# Substitutions in a minibinder against a bacterial glycosyl hydrolase family 38 domain protein

The target is a bacterial glycosyl hydrolases family 38 C-terminal beta sandwich domain-containing protein.

Target sequence: MVPPKIFQTTRHDMGKLPEEVSFFSITPSNLVMSALKKAEDRDSYILRVYNPTDGPIRGNVHVYSEIRKAYVINLNEERQKEIAVDGGHNVHFDVGSNKIETLELIF

Starting binder sequence: SSKEERLQYYLSQIRKFNPLFNGLMKRFILEGENVEEEYKEALESFEELFENYKEEFKDDDSEKVQIIKEIFEDNKEYYKELLEYIKEKTQ

Structure prediction before any mutation:
């Protein structure tokens, strides 16, 4: 199957999100996307996820595009830990009660 | 509490929008469909939800209320950027 030609015009420009991160899903459904944006100093993307519940949750993010690498990062975008990419499209992470976890995704 | 129940209501509504926008993006990117007007309608609905949130909690400066406000702001900006991408590619 040949992808639609509209994918051919995607650019990694000006902080706009390219098509490789244009749709994703976060599970379980209790978790809430807090932010998705391009990293300031690197060619990667930052996803922040909020856990509004009273207990810790093991979450998953699924992305349509293949993920090459993933990290947990801090608020200064400093890499804390590399996380495994499951099947090229899934990243599992833990997030505490009423906490935000920040992930960096490299495509 | 009643406040907590209202915050959970808004969080549940925010969570429904992500798969809605993702579904539109899948139709746009994978199926080549023109989704611009449907996307605009979804974004208007999200913005209406956010305006309702701001009015309901306008006098509440607690941390959780502020966190959820920031989630609304960040999601709105993300969804607006995707709309601009759609407009650019459908012109």
């Amino acid at each position: 199957m040949v992808p639609p030609k509209i994918f051919q015009t995607t650019r990694h420009d000006m902080g706009k999100l390219p098509e490789e991160v244009s749709f994703f899903s976060i599970t379980p459904s209790n978790l809430v996307m807090s932010a998705l944006k391009k990293a300031e100093d690197r060619d990667s993307y930052i996803l922040r996820v909020y856990n509004p519940t009273d207990g810790p949750i093991r979450g998953n993010v699924h992305v349509y595009s293949e993920i090459r690498k993933a990290y947990v990062i801090n608020l200064n975008e400093e890499r804390q830990k590399e996380i495994a990419v499951d099947g090229g499209h899934n990243v599992h992470f833990d997030v505490g009660s009423n906490k935000i976890e920040t992930l960096e995704l490299i495509f | 509490s009643s406040k907590e129940e209202r915050l959970q209501y808004y969080l549940s509504q925010i969570r429904k929008f992500n798969p809605l926008f993702n579904g539109l993006m899948k139709r746009f990117i994978l199926e080549g469909e023109n989704v611009e007007e449907e996307y605009k309608e979804a974004l208007e609905s999200f913005e209406e939800l956010f305006e309702n949130y701001k009015e309901e909690f306008k006098d509440d400066d607690s941390e959780k209320v502020q966190i959820i406000k920031e989630i609304f702001e960040d999601n709105k900006e993300y969804y607006k950027e995707l709309l601009e991408y759609i407009k650019e590619k459908t012109q």

All structures and effects on binding described here are computational predictions, not measurements.

## Arg15Lys

Arg15Lys, in binder helix 1, is predicted to be tolerated. Like arginine, lysine donates a hydrogen bond to the backbone of target Ser29 and lies against Val32, although it loses the contact with Asn30. The pose shifts, and binder Asp74 gains a salt bridge to target Arg48, with no net benefit. The starting sequence remains the working design.

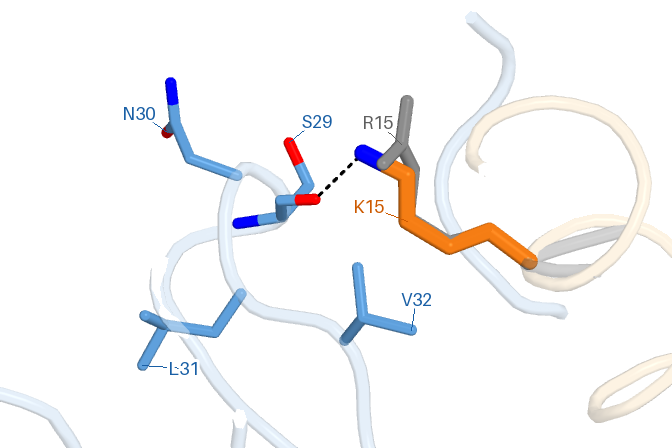
Arg15Lys near target Ser29, Asn30, Leu31 and Val32, with the earlier binder overlaid on the new pose (old side chain gray, new orange, target blue). Throughout, dashed lines are the polar contacts of just the one model drawn; the text goes by what most predictions agree on, which may be fewer bonds.

## Arg15Lys, Asn22Leu and Asn52Ile

Together, these substitutions are predicted to stabilize the complex, and the variant becomes the working design. Lys15 behaves as before. Also in helix 1, position 22 trades a hydrogen bond to the backbone of target Phe24 for leucine contacts with Gln8 and Thr9. Position 52, in helix 2, has no persistent target contact in either form.

The pose shifts, bringing binder Asn18 to target Gln8 and binder Met25 to target Phe7, while binder Leu11 and Ile71 leave target Val32. Since Arg15Lys alone is neutral, Leu22 is a plausible source of the gain, but its effect is not isolated.

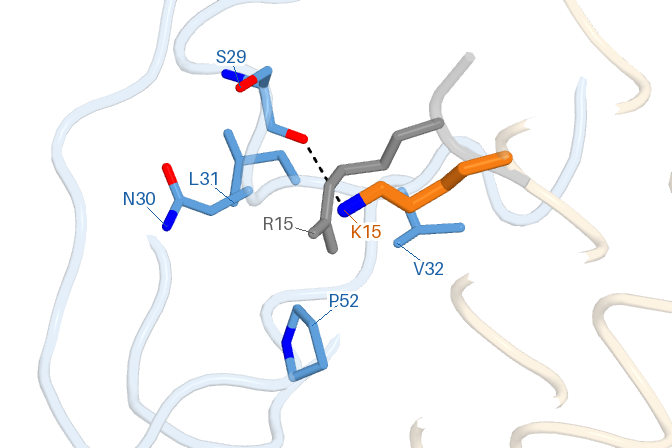
Arg15Lys with target Ser29, Asn30, Val32 and Pro52.

## Tyr78Arg

This variant is expected to be a weaker binder and is not kept. In helix 3, Tyr78 rests against target Met33 and Leu36 and hydrogen-bonds to the backbone of Ile6. Arginine keeps only the nonpolar contacts, and binder Asn75 loses its hydrogen bond to the backbone of target Ser34. Placing a charge beside these hydrophobic residues probably carries a desolvation cost.

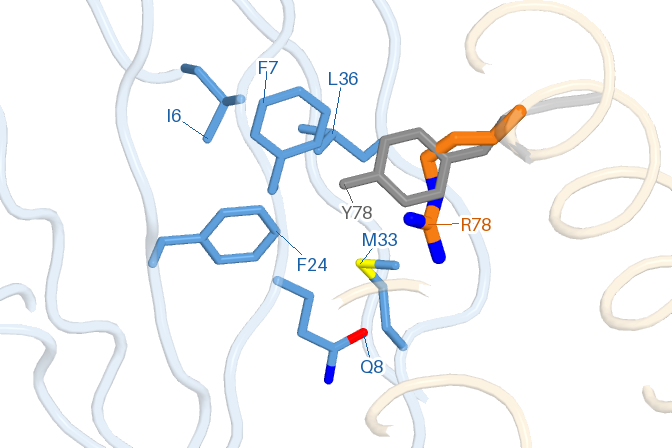
Tyr78Arg with target Ile6, Phe7, Met33 and Leu36.

## Lys15Ile

Lys15Ile is predicted to destabilize the complex, so lysine stays. Isoleucine still meets target Val32 but has no side-chain donor for the Ser29 backbone. The hydrogen bond from binder Asn75 to target Ser34 and a salt bridge from binder Lys89 to target Glu20 also disappear. Position 15 appears to need both reach and a polar tip, which arginine and lysine share.

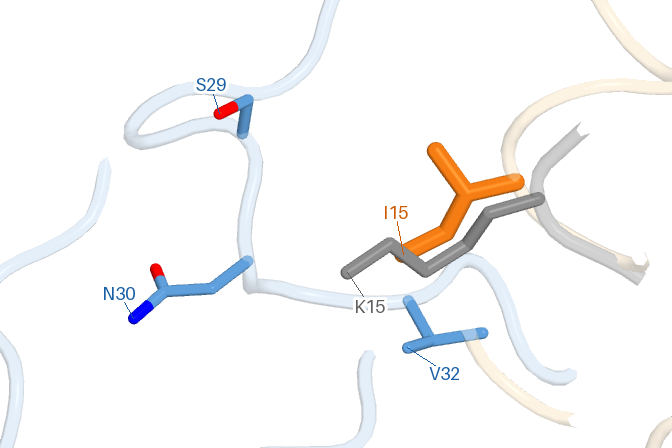
Lys15Ile with target Ser29, Asn30 and Val32.

## Tyr78Leu

Leucine at position 78 is predicted to be advantageous and enters the working design. It keeps the contact with target Leu36 while giving up Met33 and the hydrogen bond to Ile6, so that bond is evidently dispensable. In the shifted pose, binder Leu11 regains target Val32 and binder Lys64 hydrogen-bonds to the backbone of target Pro52, while binder Asn18 and Leu22 leave target Gln8. A compact, uncharged side chain may let the helices settle better than tyrosine or arginine does.

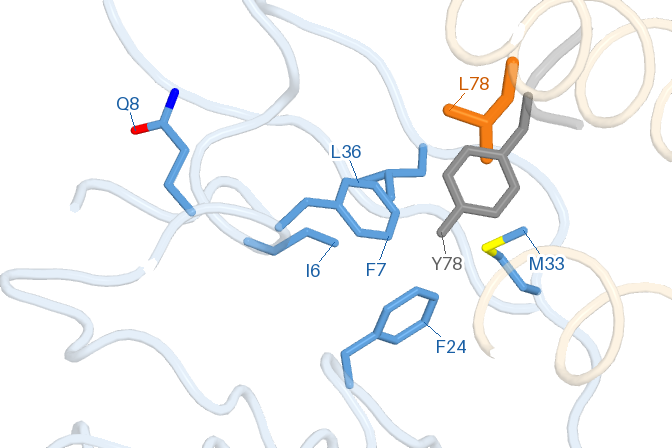
Tyr78Leu with target Ile6, Phe7, Met33 and Leu36.

## Phe21Ala, Lys26Arg and Leu30Pro

These helix 1 substitutions are predicted to be severely damaging and are discarded. The binder adopts a different pose. Lys26 had contacted target Phe23 and hydrogen-bonded to the backbones of Glu19 and Val21, whereas Arg26 only grazes Tyr45. Pro30 loses leucine's contacts with target Leu17 and Phe23, and Ala21 gains one with Phe7. Proline may disrupt the helix, but the individual effects cannot be separated.

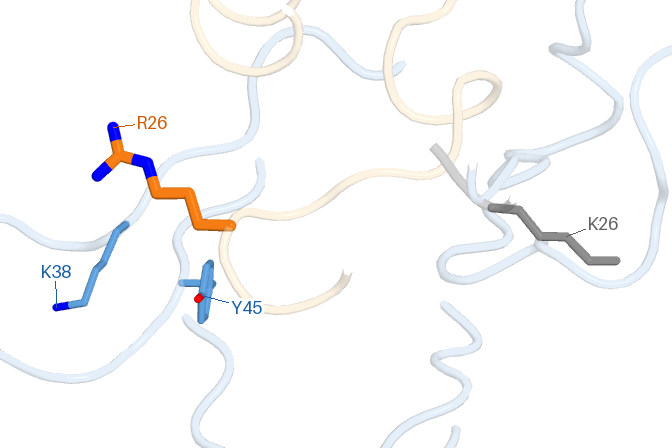
Lys26Arg near target Lys38 and Tyr45, with the earlier binder overlaid on the new pose.

## Asn18Gln

The Asn18Gln variant is expected to be a stronger binder and becomes the working design. Asparagine at this helix 1 position only brushes target Phe24 and Met33. Glutamine lies against Met33 and hydrogen-bonds to its backbone. The extra methylene probably supplies the reach that the amide needs to meet this strand.

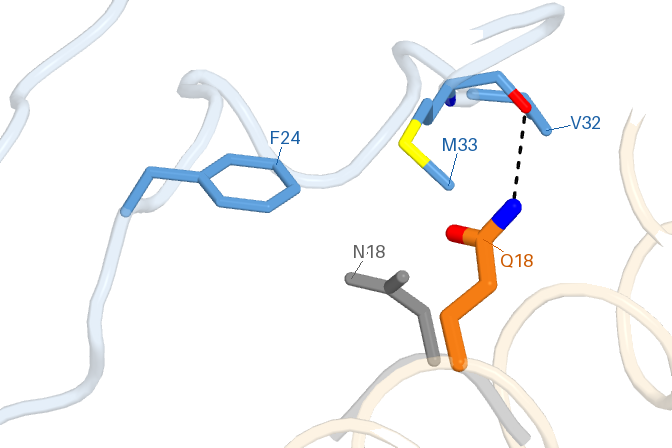
Asn18Gln with target Phe24, Val32 and Met33.

## Glu41Lys

No appreciable change in binding is predicted for Glu41Lys, which is not adopted. Neither side chain at this helix 2 position engages the target, which may explain why reversing the charge matters so little.

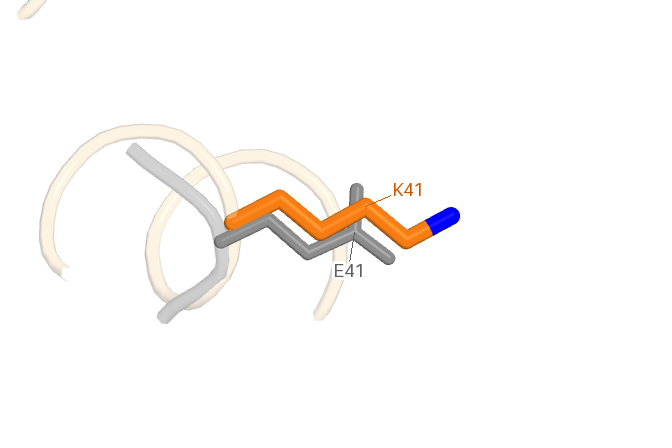
Glu41Lys, with no target residue close enough to draw.

## Leu11Gln, Lys26Tyr and Leu30Val

This helix 1 combination is predicted to destabilize the complex and is set aside. Leu11 sits against target Val32, Tyr50 and Pro52, whereas glutamine only skims the latter two. Tyr26 keeps target Phe23 and exchanges Leu17 for Glu19 and Ser22, and the shorter Val30 also loses Leu17. Binder Lys64 no longer bonds to target Pro52. Reduced hydrophobic contact is a likely cause, though no single substitution can be blamed.

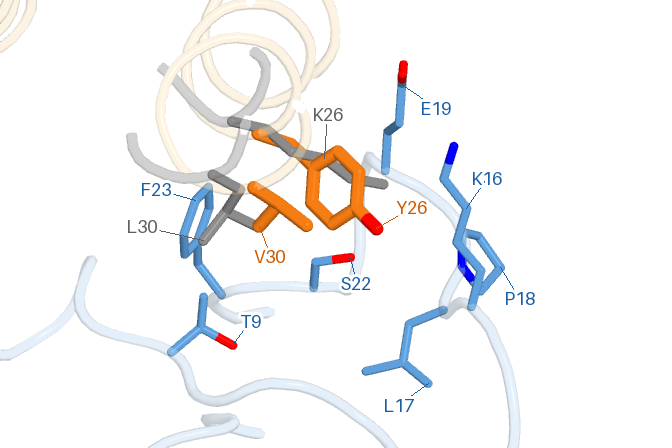
Lys26Tyr and Leu30Val with target Thr9, Leu17, Glu19, Ser22 and Phe23.

## Phe21Met

Phe21Met is predicted to be neutral, and phenylalanine is retained. Although it belongs to helix 1, this position makes no lasting target contact with either hydrophobic side chain.

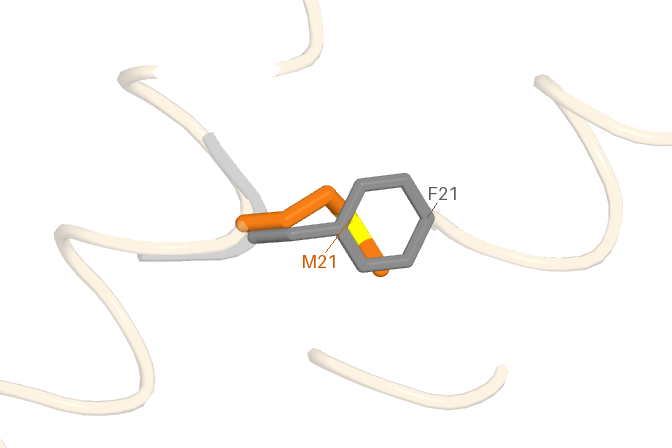
Phe21Met, with no target residue within drawing range.

## Asp61Lys

Predicted binding is essentially unchanged by Asp61Lys, so the working design stands. This loop position stays off the target with either charge. A new contact between binder Glu81 and target Met1 brings no evident gain.

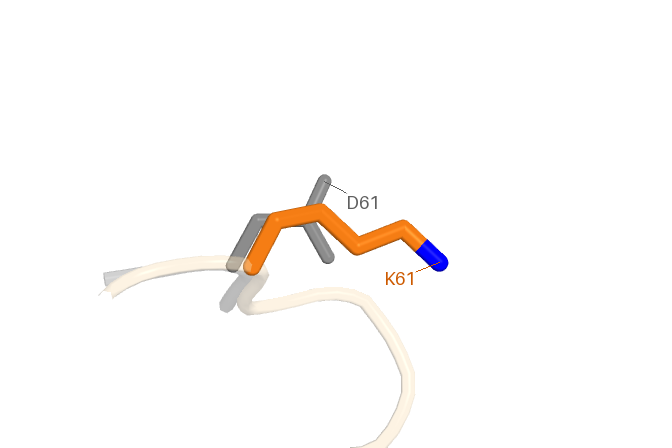
Asp61Lys, with no target residue near enough to show.

## Asn75Trp

Asn75Trp is predicted to destabilize the complex sharply and is dropped. In helix 3, asparagine hydrogen-bonds to the backbone of target Ser34. Tryptophan bonds to the Met33 backbone instead and lies across both residues, but binder Gln18 loses its side-chain packing with target Met33 and binder Leu22 leaves target Phe24. The bulky indole seems to gain its contacts at the expense of helix 1.

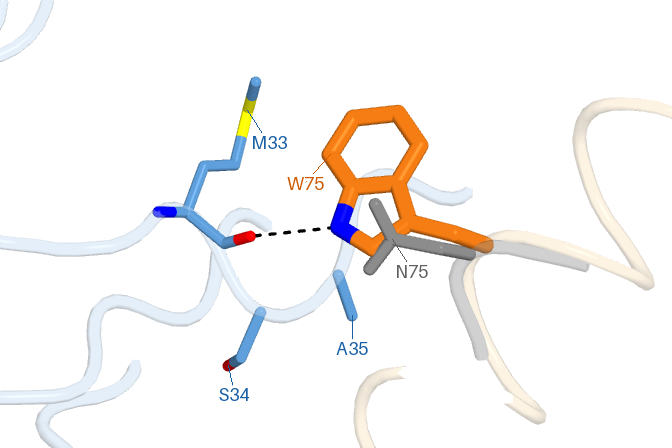
Asn75Trp with target Met33, Ser34 and Ala35.

## Lys89Trp

Tryptophan at position 89, near the end of helix 3, is predicted to be tolerated but is not carried forward. It turns a glancing contact with target Met1 into a fuller one, and binder Tyr85 gains a hydrogen bond to the backbone of target Val2. These additions may count for little because they involve the target's potentially mobile N-terminus.

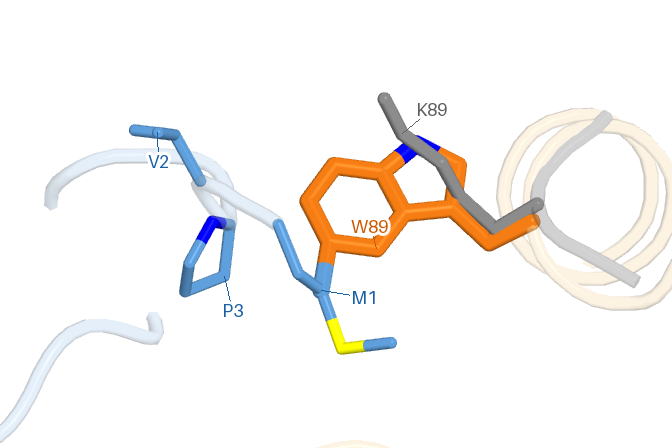
Lys89Trp with target Met1, Val2 and Pro3.

## Leu11Phe

A much weaker binder is expected from Leu11Phe, and leucine stays. Phenylalanine touches the same target residues, Val32, Tyr50 and Pro52, but binder Lys64 loses its hydrogen bond to Pro52. The contacts alone hardly explain so large a penalty. The rigid ring may fit poorly in a space suited to leucine.

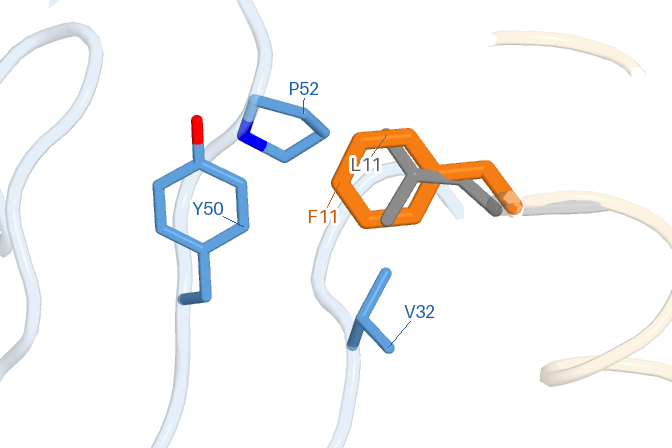
Leu11Phe with target Val32, Tyr50 and Pro52.

## Leu20Glu, Asp61Lys and Ser62Asp

These substitutions are predicted to have little joint effect and are not retained. Position 20 in helix 1 and loop positions 61 and 62 lack stable target contacts before and after, consistent with their accepting charged side chains.

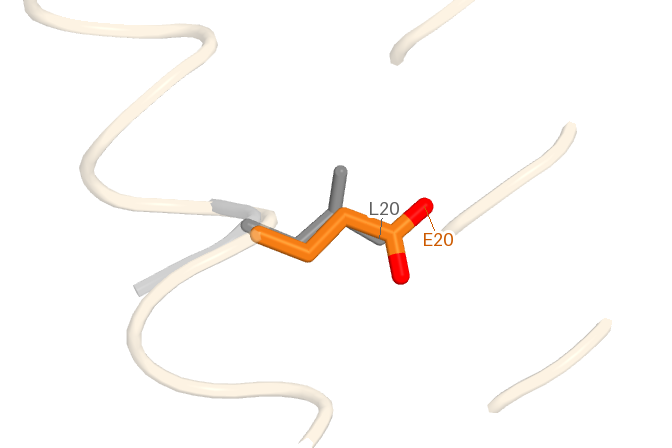
Leu20Glu, with no target residue close enough to draw.

## Ile14Gln

Ile14Gln is predicted to be highly damaging and is not kept. Both side chains make only marginal contact with target Val32, but their helix 1 neighbours rearrange. Binder Leu11 loses target Tyr50, Lys15 loses target Val32, and Gln18 loses its hydrogen bond to target Met33. New contacts, including a bond from Lys15 to the backbone of target Leu31, do not compensate. Isoleucine may act as a hydrophobic support that positions these neighbours.

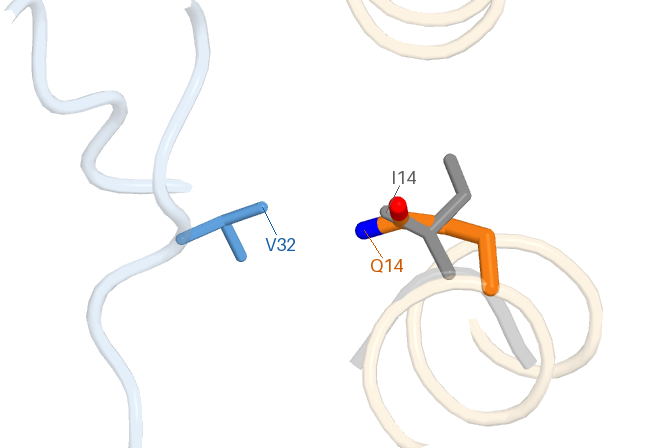
Ile14Gln with target Val32.

## Glu63Ile

Glu63Ile is predicted to destabilize the complex greatly, so glutamate is retained. Glu63, in helix 3, only grazes target Asn98, and isoleucine makes no persistent contact. The pose shifts and binder Leu22 loses target Phe7. These small contact changes leave the size of the effect unexplained.

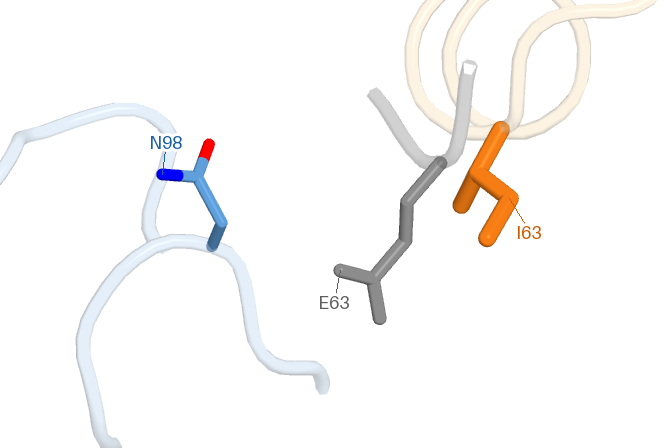
Glu63Ile with target Asn98.

## Ser2Leu, Tyr39Phe and Ser45Gly

This variant is expected to bind about as well as the working design and does not replace it. Position 2, in the N-terminal loop, and positions 39 and 45, in helix 2, remain off the interface. Binder Met25 and Glu81 gain contacts with target Phe7 and Met1, respectively, without apparent benefit.

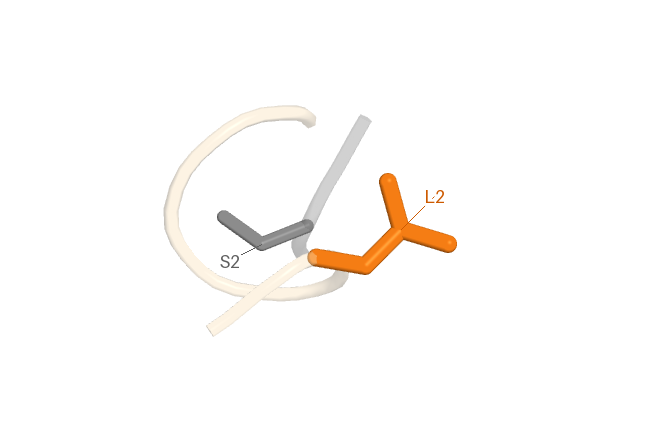
Ser2Leu, with no target residue near enough to show.

## Leu11Tyr

Tyrosine at position 11 is predicted to be severely damaging and is discarded. Leucine nestles against target Val32, Tyr50 and Pro52, but with tyrosine the binder cannot be placed reliably, so no new contacts can be assigned. Together with Leu11Phe, this suggests that an aromatic ring is too bulky here.

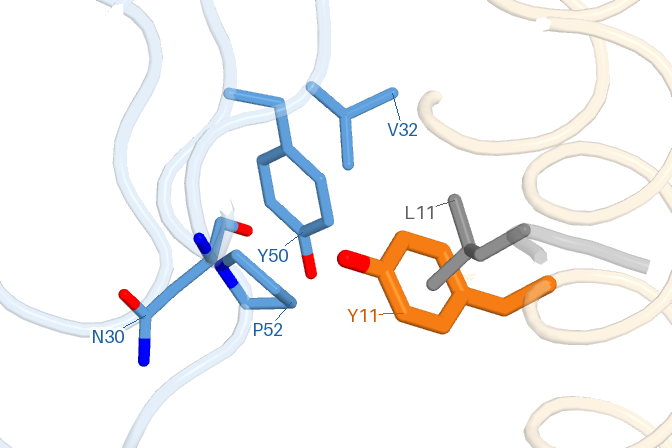
Leu11Tyr with target Asn30, Val32, Tyr50 and Pro52.

## Final design and what the predictions favor

The best design carries Arg15Lys, Asn18Gln, Asn22Leu, Asn52Ile and Tyr78Leu. It is expected to be a much stronger binder than the starting sequence, and its interface is modelled with confidence.

Final binder sequence: SSKEERLQYYLSQIKKFQPLFLGLMKRFILEGENVEEEYKEALESFEELFEIYKEEFKDDDSEKVQIIKEIFEDNKELYKELLEYIKEKTQ

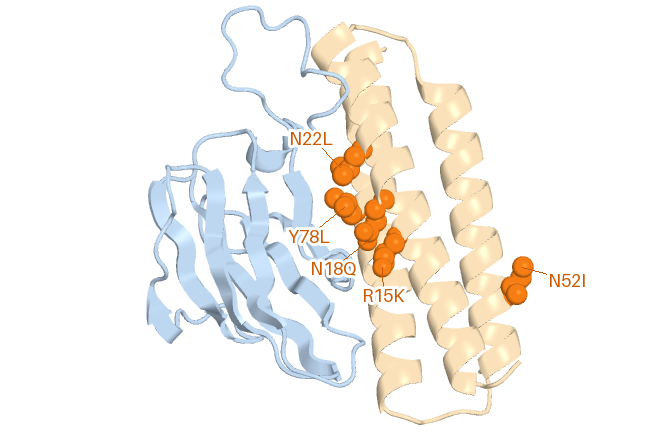
The final complex, with the target pale blue, the binder pale orange and side chains that differ from the start as orange spheres.

The predictions favor an interface built from binder helices 1 and 3, with moderately sized aliphatic side chains on the target's hydrophobic patches. Leu11 meets target Val32, Tyr50 and Pro52, Leu22 meets Phe7 and Phe24, and Leu78 meets Leu36. Binder Lys26 and Leu30 cover target Leu17, with Lys26 also reaching Phe23, although these positions were changed only in combination. Binder Ile67 and Ile71 lie against target Tyr50 and were never varied.

Polar side chains are favored where their length suits the target backbone: lysine or arginine at binder position 15 for Ser29, glutamine at 18 for Met33, and asparagine at 75 for Ser34. Binder Lys64 adds a hydrogen bond to target Pro52. Ile14 and Glu63 appear worth preserving despite their slight direct contact.

The predictions disfavor aromatic rings at position 11, glutamine at 14, isoleucine at 15 or 63, tryptophan at 75, arginine at 78 and, less certainly, proline at 30. Changing charges away from the interface or adding contact with the target's N-terminus brings no predicted gain.